Designing a minibinder against a DUF1858 domain-containing protein

Our target is a DUF1858 domain-containing protein from a Clostridiales bacterium.

Target sequence: MAYKINRDTLISEILEKAPETAPLFREIGMHCLGCAMAKGETVAMACRAHSVDVNSFVEKANAAIEEFAS

Starting binder sequence: SRLARSIIRDLVEMYREDGDKELLKKAFESIVRRNKGRSKIPRLFLEVLKEEMGEEADDIIKEFLQIAKENGVDIEFDLNHN

The two are predicted to dock like this:
Amino acid sequence: MAYKINRDTLISEILEKAPETAPLFREIGMHCLGCAMAKGETVAMACRAHSVDVNSFVEKANAAIEEFAS
Amino acid sequence: SRLARSIIRDLVEMYREDGDKELLKKAFESIVRRNKGRSKIPRLFLEVLKEEMGEEADDIIKEFLQIAKENGVDIEFDLNHN
């Protein structure tokens, strides 16, 4: 079963378990991933800070994770 | 896969912008472990790396081939045939 994330998942956990998702965070405008990790941001917090629909981001992130686990 | 290629391309671009090889390496290691011995996605990773960087990728590809081998994945790649 592939790893999946949701709106409450910590960015630090995502980057540890699925580092291939890093470009998706850069795409929404997050240019200091280490800063987000240190602040303990969740997916929802990052999406809110960057005016991104959280459901769309979660769907894209989970699709990416599944692609790399196949 | 078009999505996988796009993401790998973006990982390479991030490496070219900031020189952070650790992210590229961690992504490759995670992919190798999660594919449970299958070589398709790990090979795609190296293919895109070579496409984007040309000969500048050769030393990184050699390192990543060794990482894959240490995790039980033998990847047949052009550098192994020269």

Every structure and binding outcome we discuss comes from a prediction model, and none has been measured.

1. We begin with A27D, in the binder's second helix, and predicted affinity decreases. Ala27 rests against the target's Pro19, and so does the aspartate, while contacts elsewhere shuffle. A proline ring offers a carboxylate no partner, and the target's Glu20 is next door, so this is probably an awkward place for negative charge. The starting design remains our baseline, the design each new step must beat.

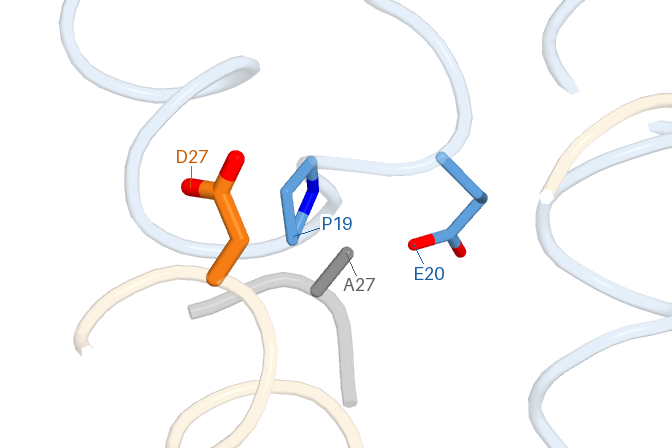
A27D beside target Pro19 and Glu20, with the old side chain gray, the new one orange and target residues blue. These views use one predicted model apiece and draw its polar contacts as dashes; the text counts only contacts that most of the models share.

2. Next comes I31M, in the same helix, and the modelled interface deteriorates. Either side chain touches the target's Phe68, but with methionine in place, the binder's Ala4 and Ile41 lose that ring, even as its Leu11 gains it. The compact, branched isoleucine may fit this hydrophobic cluster better than a long, flexible chain does. We keep Ile31.

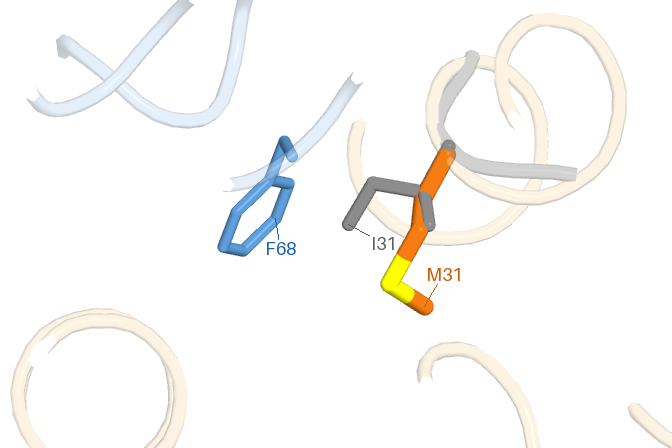
I31M next to the target's Phe68.

3. Now we take three swaps together, M14L, A27I and R34P, and predicted affinity decreases sharply. Leu14 keeps the target's Ala22 and Arg26 but gives up Pro23, while Ile27 still meets target Pro19. Replacing Arg34 removes a salt bridge to the target's Glu20 and puts proline, which lacks a backbone amide hydrogen, into a helix. That looks costly, but we cannot divide the blame, and all three are dropped.

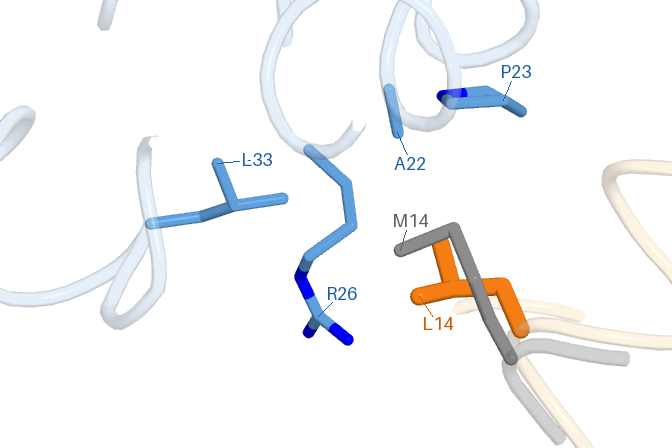
M14L with target Ala22, Pro23, Arg26 and Leu33.

4. With A4E, in the first helix, the design is far inferior by the score. The small alanine sits against the target's Phe68. Glutamate keeps that contact but brings its charge close to the target's Glu67. Repulsion between the two acids is a likely explanation, perhaps along with crowding, so Ala4 stays.

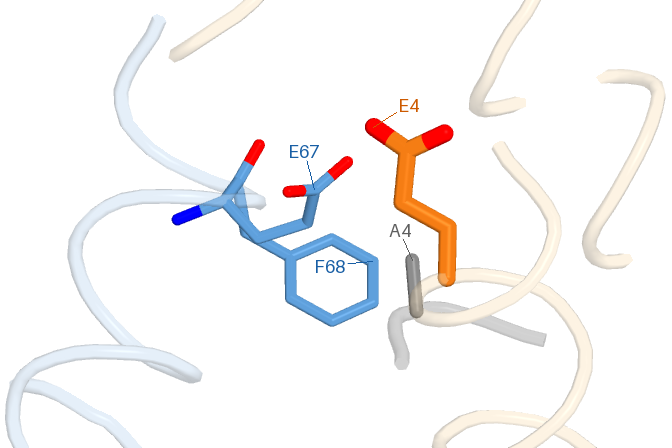
A4E alongside target Glu67 and Phe68.

5. This step pairs L23E with A27G, and it is expected to hurt a great deal. Leu23 lies against the target's Ala22, whereas the glutamate finds no lasting partner. Gly27 only grazes the target's Pro19, and the binder's Lys26 loses that proline too. The pair seems to strip nonpolar surface from one patch, and glycine may also loosen the helix. We keep neither.

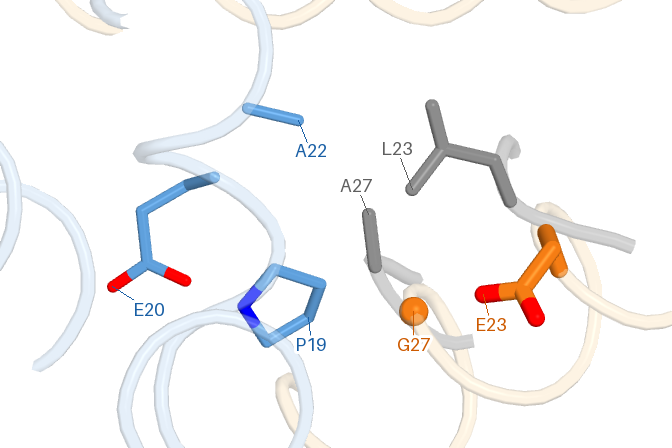
A27G and L23E near target Pro19, Glu20 and Ala22.

6. Back in the first helix we try I7H, and the modelled interface deteriorates badly. Ile7 spans the target's Glu20, Ala64 and Phe68, linking two stretches that are far apart in sequence. Histidine holds the last two and lets go of Glu20. A flat, polar ring is presumably a poor substitute for an aliphatic side chain in so central a spot, and the baseline stands.

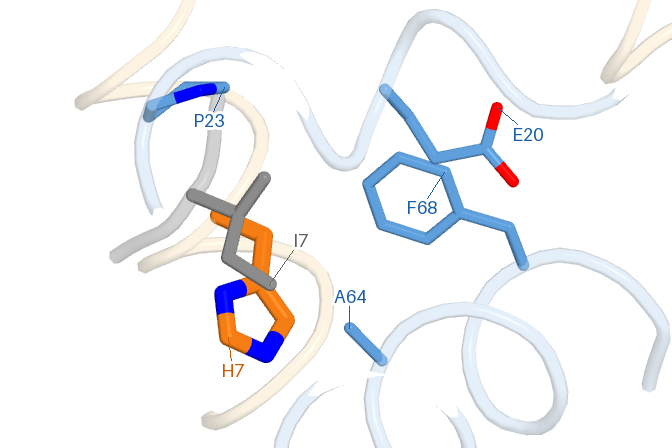
I7H among target Glu20, Pro23, Ala64 and Phe68.

7. At the binder's amino terminus, S1D leaves predicted affinity about the same. Serine hydrogen-bonds to the target's Glu67; aspartate does so through its backbone, with the two negative charges close together. A chain end may accommodate that more easily than helical position 4, and new contacts with target Ala69 and Ser70 may offset losses elsewhere. We stay with Ser1.

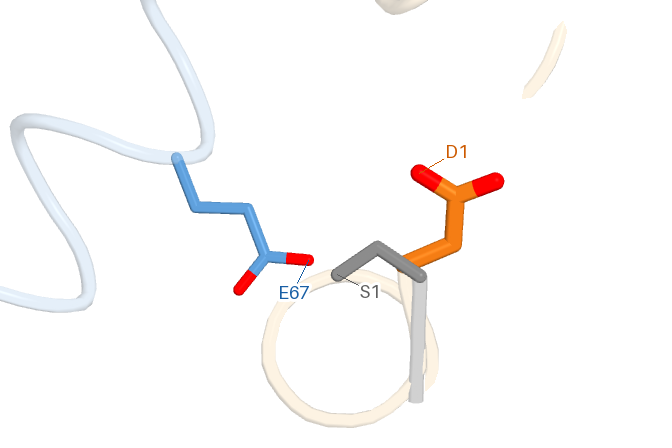
S1D beside the target's Glu67.

8. Moving to the third helix, we make K40R, and predicted affinity increases. Lys40 has no consistent contact with the target, and arginine merely brushes the target's Ser70. The charge is unchanged, though arginine reaches farther and offers more hydrogen-bond donors. So faint a contact does not really explain the gain. Arg40 enters the baseline.

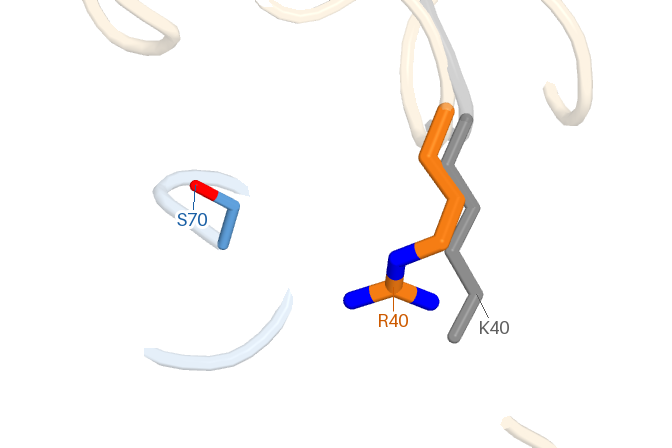
K40R and the target's Ser70.

9. On that baseline, L23F is inferior by the score. Phenylalanine keeps leucine's contact with the target's Ala22 and also reaches the target's Leu33. We might expect a larger hydrophobic footprint to help, and the contacts do not tell us why it fails to here. We leave this step with Leu23.

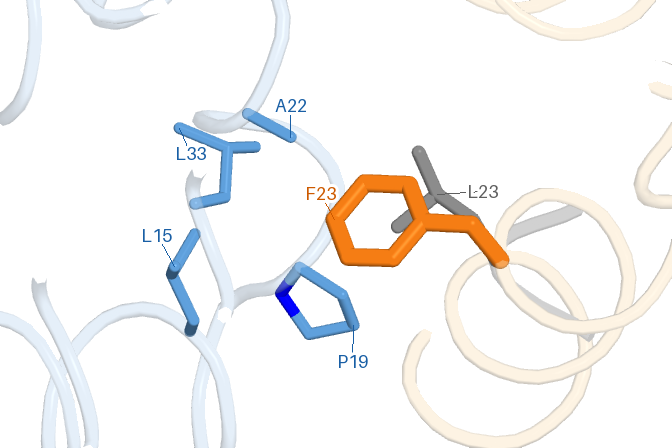
L23F with target Leu15, Pro19, Ala22 and Leu33.

10. We combine S1L, L11K and L23Y, and predicted affinity decreases steeply. The binder can no longer be placed reliably on the target, so we have no new contacts to read. In the baseline, Ser1, Leu11 and Leu23 meet the target's Glu67, Pro23 and Ala22, respectively. Burying a lysine at position 11 could be the trouble, but the other swaps may contribute. All three are discarded.

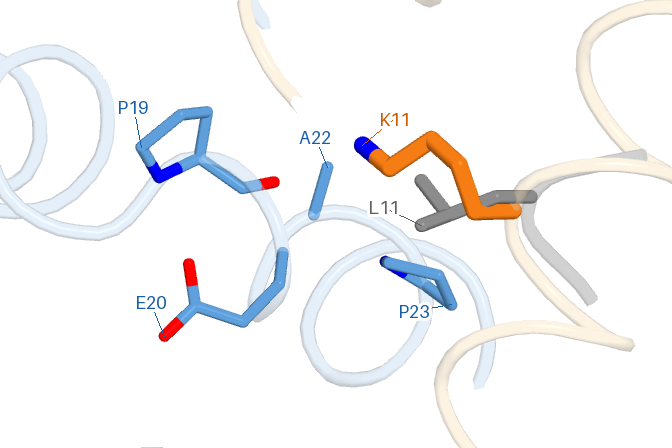
L11K, laid onto the earlier design's pose, near target Pro19, Glu20, Ala22 and Pro23.

11. Another trio follows, K26R, A27T and Q66R, and the modelled interface improves. Thr27 keeps alanine's contact with the target's Pro19 and adds Glu20. The binder's new Arg26 touches that proline more lightly than lysine does, its Arg66 has no regular target partner, and its Ser30 loses a hydrogen bond to the backbone of target Lys17. A small, uncharged threonine may fill the space well, but no swap is tested alone. All three join the baseline.

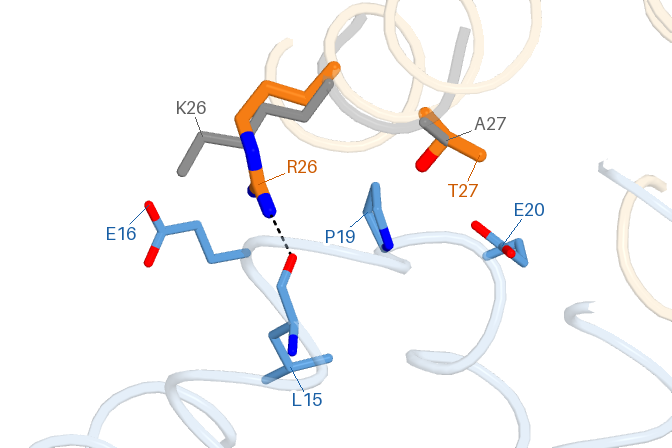
A27T and K26R beside target Leu15, Glu16, Pro19 and Glu20.

12. Taken together, A4P, L11I and I41V are expected to hurt. Pro4 and Val41 both still meet the target's Phe68, with Pro4 adding Glu67, and Ile11 touches target Glu20 as well as Pro23. Nothing in those contacts accounts for the decline. Each new residue is generally a poorer helix former than the one it replaces, which might matter. The baseline is unchanged.

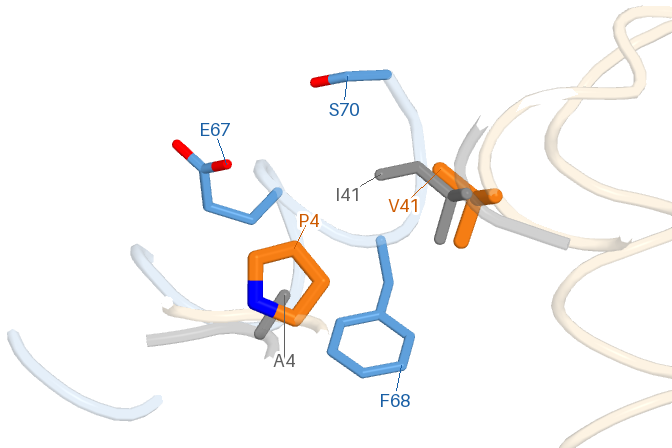
A4P and I41V with target Glu67, Phe68 and Ser70.

13. Here we pair L3M with L23F, and the design is superior by the score. Met3 covers the target's Ala63 and Ala64, just as leucine does. Phe23 now lies on target Pro19 and Ala22, rather than Ala22 and Leu33 as in step 9. Meanwhile the binder's Leu11 picks up target Glu20, and its Ile7 loses both that residue and Ala64. The gain could come from methionine, or from the ring settling differently beside the binder's altered positions 26 and 27. We carry both swaps forward.

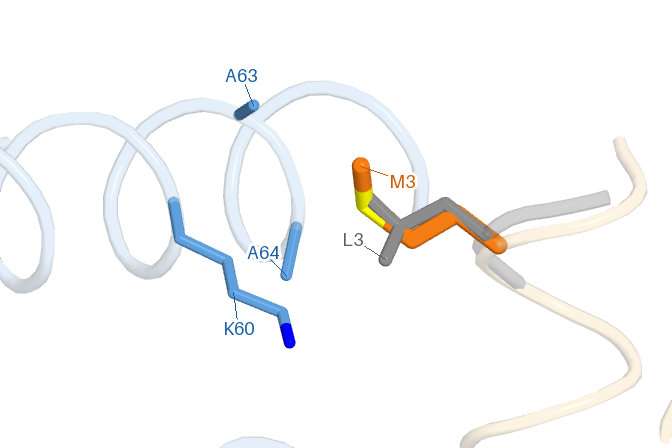
L3M near target Lys60, Ala63 and Ala64.

14. With D10P and E17A, both in the first helix, the modelled interface deteriorates severely. Pro10 still touches the target's Pro23, but Ala17 cannot make glutamate's salt bridge to the target's Arg26. Contacts also shift at binder positions 3, 4, 7 and 27, as they might if proline were distorting the middle of the helix. The two effects are not separated, and neither swap is kept.

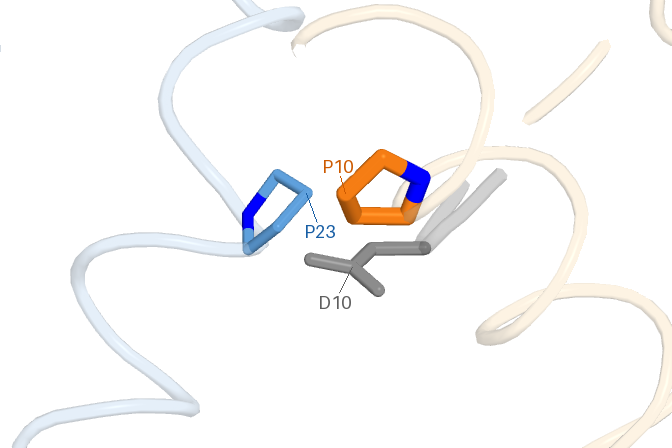
D10P against the target's Pro23.

15. The next swap is I8L, and the design is about level by the score. Both isomers lean on the target's Phe68. This position appears to need only a suitable amount of hydrocarbon against the ring, with little preference for where it branches. Ile8 remains in the baseline.

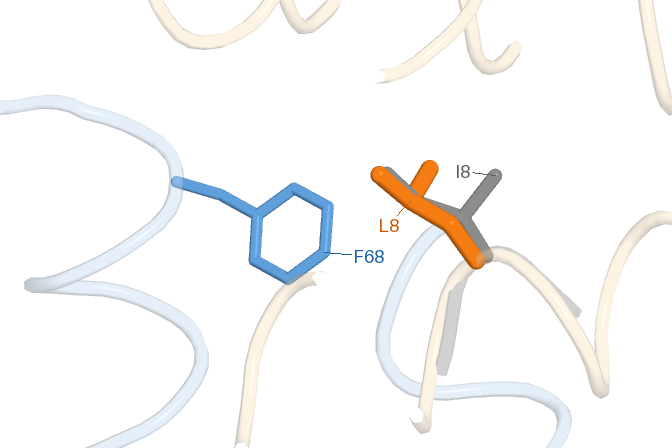
I8L next to the target's Phe68.

16. We return to position 10 with D10E, and predicted affinity is essentially unchanged. Glutamate rests on the target's Pro23 as aspartate does, carrying the same charge on a slightly longer arm. There seems to be room for the extra length, but no new partner for it, so we retain Asp10.

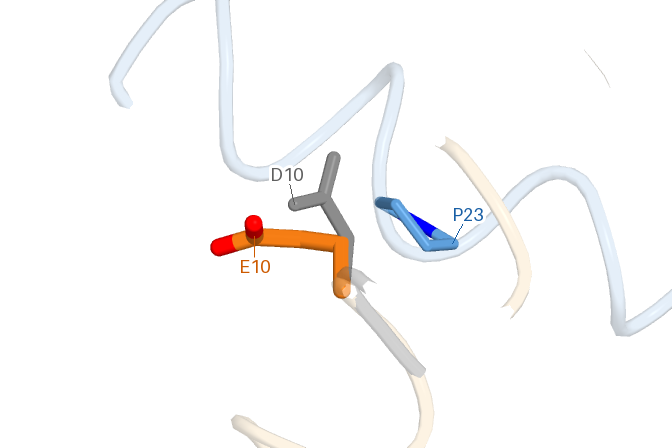
D10E alongside the target's Pro23.

17. Now we reverse a charge with E17R, and the modelled interface holds about steady. The salt bridge to the target's Arg26 gives way to two positive charges near each other. These long side chains may be exposed enough for water to screen them. The bridge looks dispensable, which turns our suspicion in step 14 toward the proline, without proving the case. Glu17 stays.

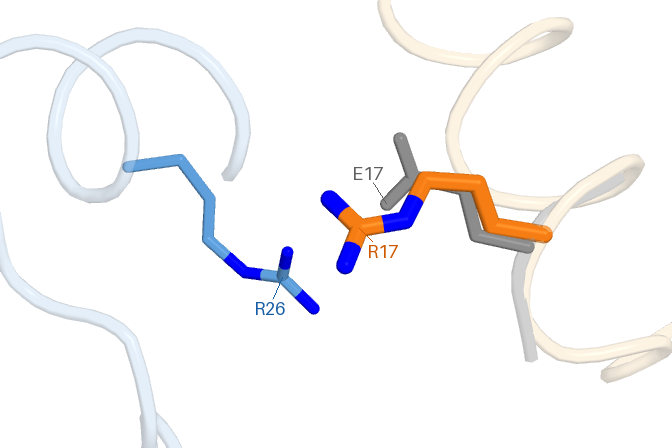
E17R facing the target's Arg26.

18. We make L11I, S30D and R38K together, and predicted affinity decreases greatly. Ile11 keeps the target's Glu20 and Pro23. Asp30 still touches target Pro19, but brings an acid near a stretch that includes Glu16 and Glu20. Lys38 loses arginine's hydrogen bond to the backbone of target Ala69 and only skims Ser70. Repulsion and the lost bond are both plausible causes, and isoleucine is not cleared either. We adopt none of them.

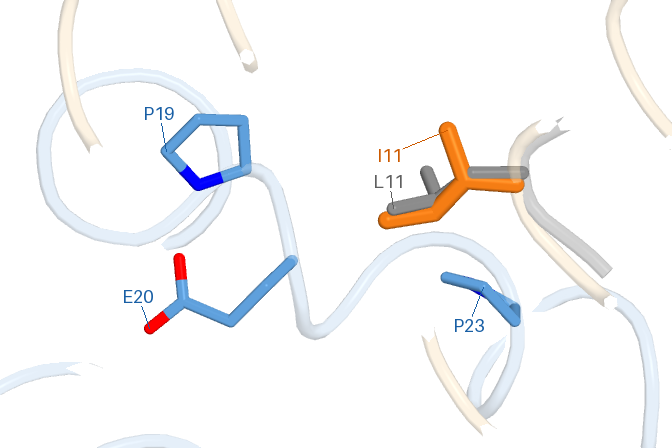
L11I with target Pro19, Glu20 and Pro23.

Our best design is the one from step 13. It carries L3M, L23F, K26R, A27T, K40R and Q66R, and its predicted affinity is far higher than that of the start, with a confidently modelled interface.

Final binder sequence: SRMARSIIRDLVEMYREDGDKEFLKRTFESIVRRNKGRSRIPRLFLEVLKEEMGEEADDIIKEFLRIAKENGVDIEFDLNHN

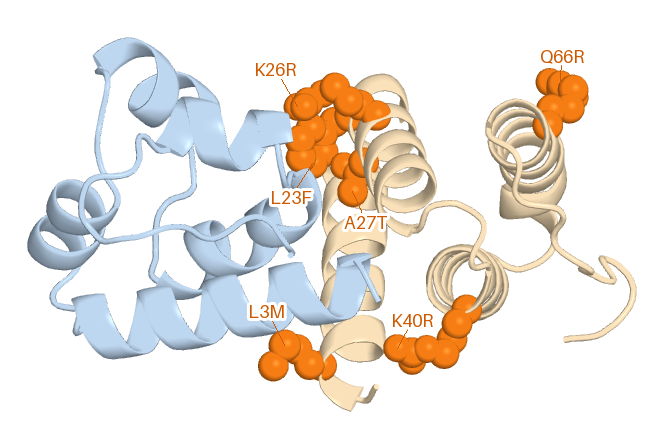
The whole final complex, with the target pale blue, the binder pale orange and side chains that differ from the start as orange spheres.

So what does this target want? The predictions favor nonpolar cover over two neighboring patches. Around the target's Phe68, they favor a small Ala4 and branched aliphatic side chains at binder positions 7, 8, 31 and 41, with Met3 lying across target Ala63 and Ala64. Over the target's Pro19, Ala22 and Pro23, they favor the binder's Leu11 and Met14, a hydrophobic residue at 23, and small, uncharged side chains at 27 and 30. Phenylalanine at 23 belongs to the best combination, though it is expected to hurt when tried alone on an earlier baseline.

Around the rim, the favored design pairs its Arg34 with target Glu20, and its Asn35 and Arg38 hydrogen-bond to the backbone at the target's end, though none of these is tested alone. Arginine is preferred to lysine at binder position 40, while positions 1, 10 and 17 tolerate the single polar swaps we have seen.

The predictions argue against acids at binder positions 4 and 27, which lie near target glutamates, and against histidine at 7 or methionine at 31. More tentatively, since these swaps come in groups, they argue against charges at 11, 23 and 30, and against proline or glycine in the helices that carry the interface.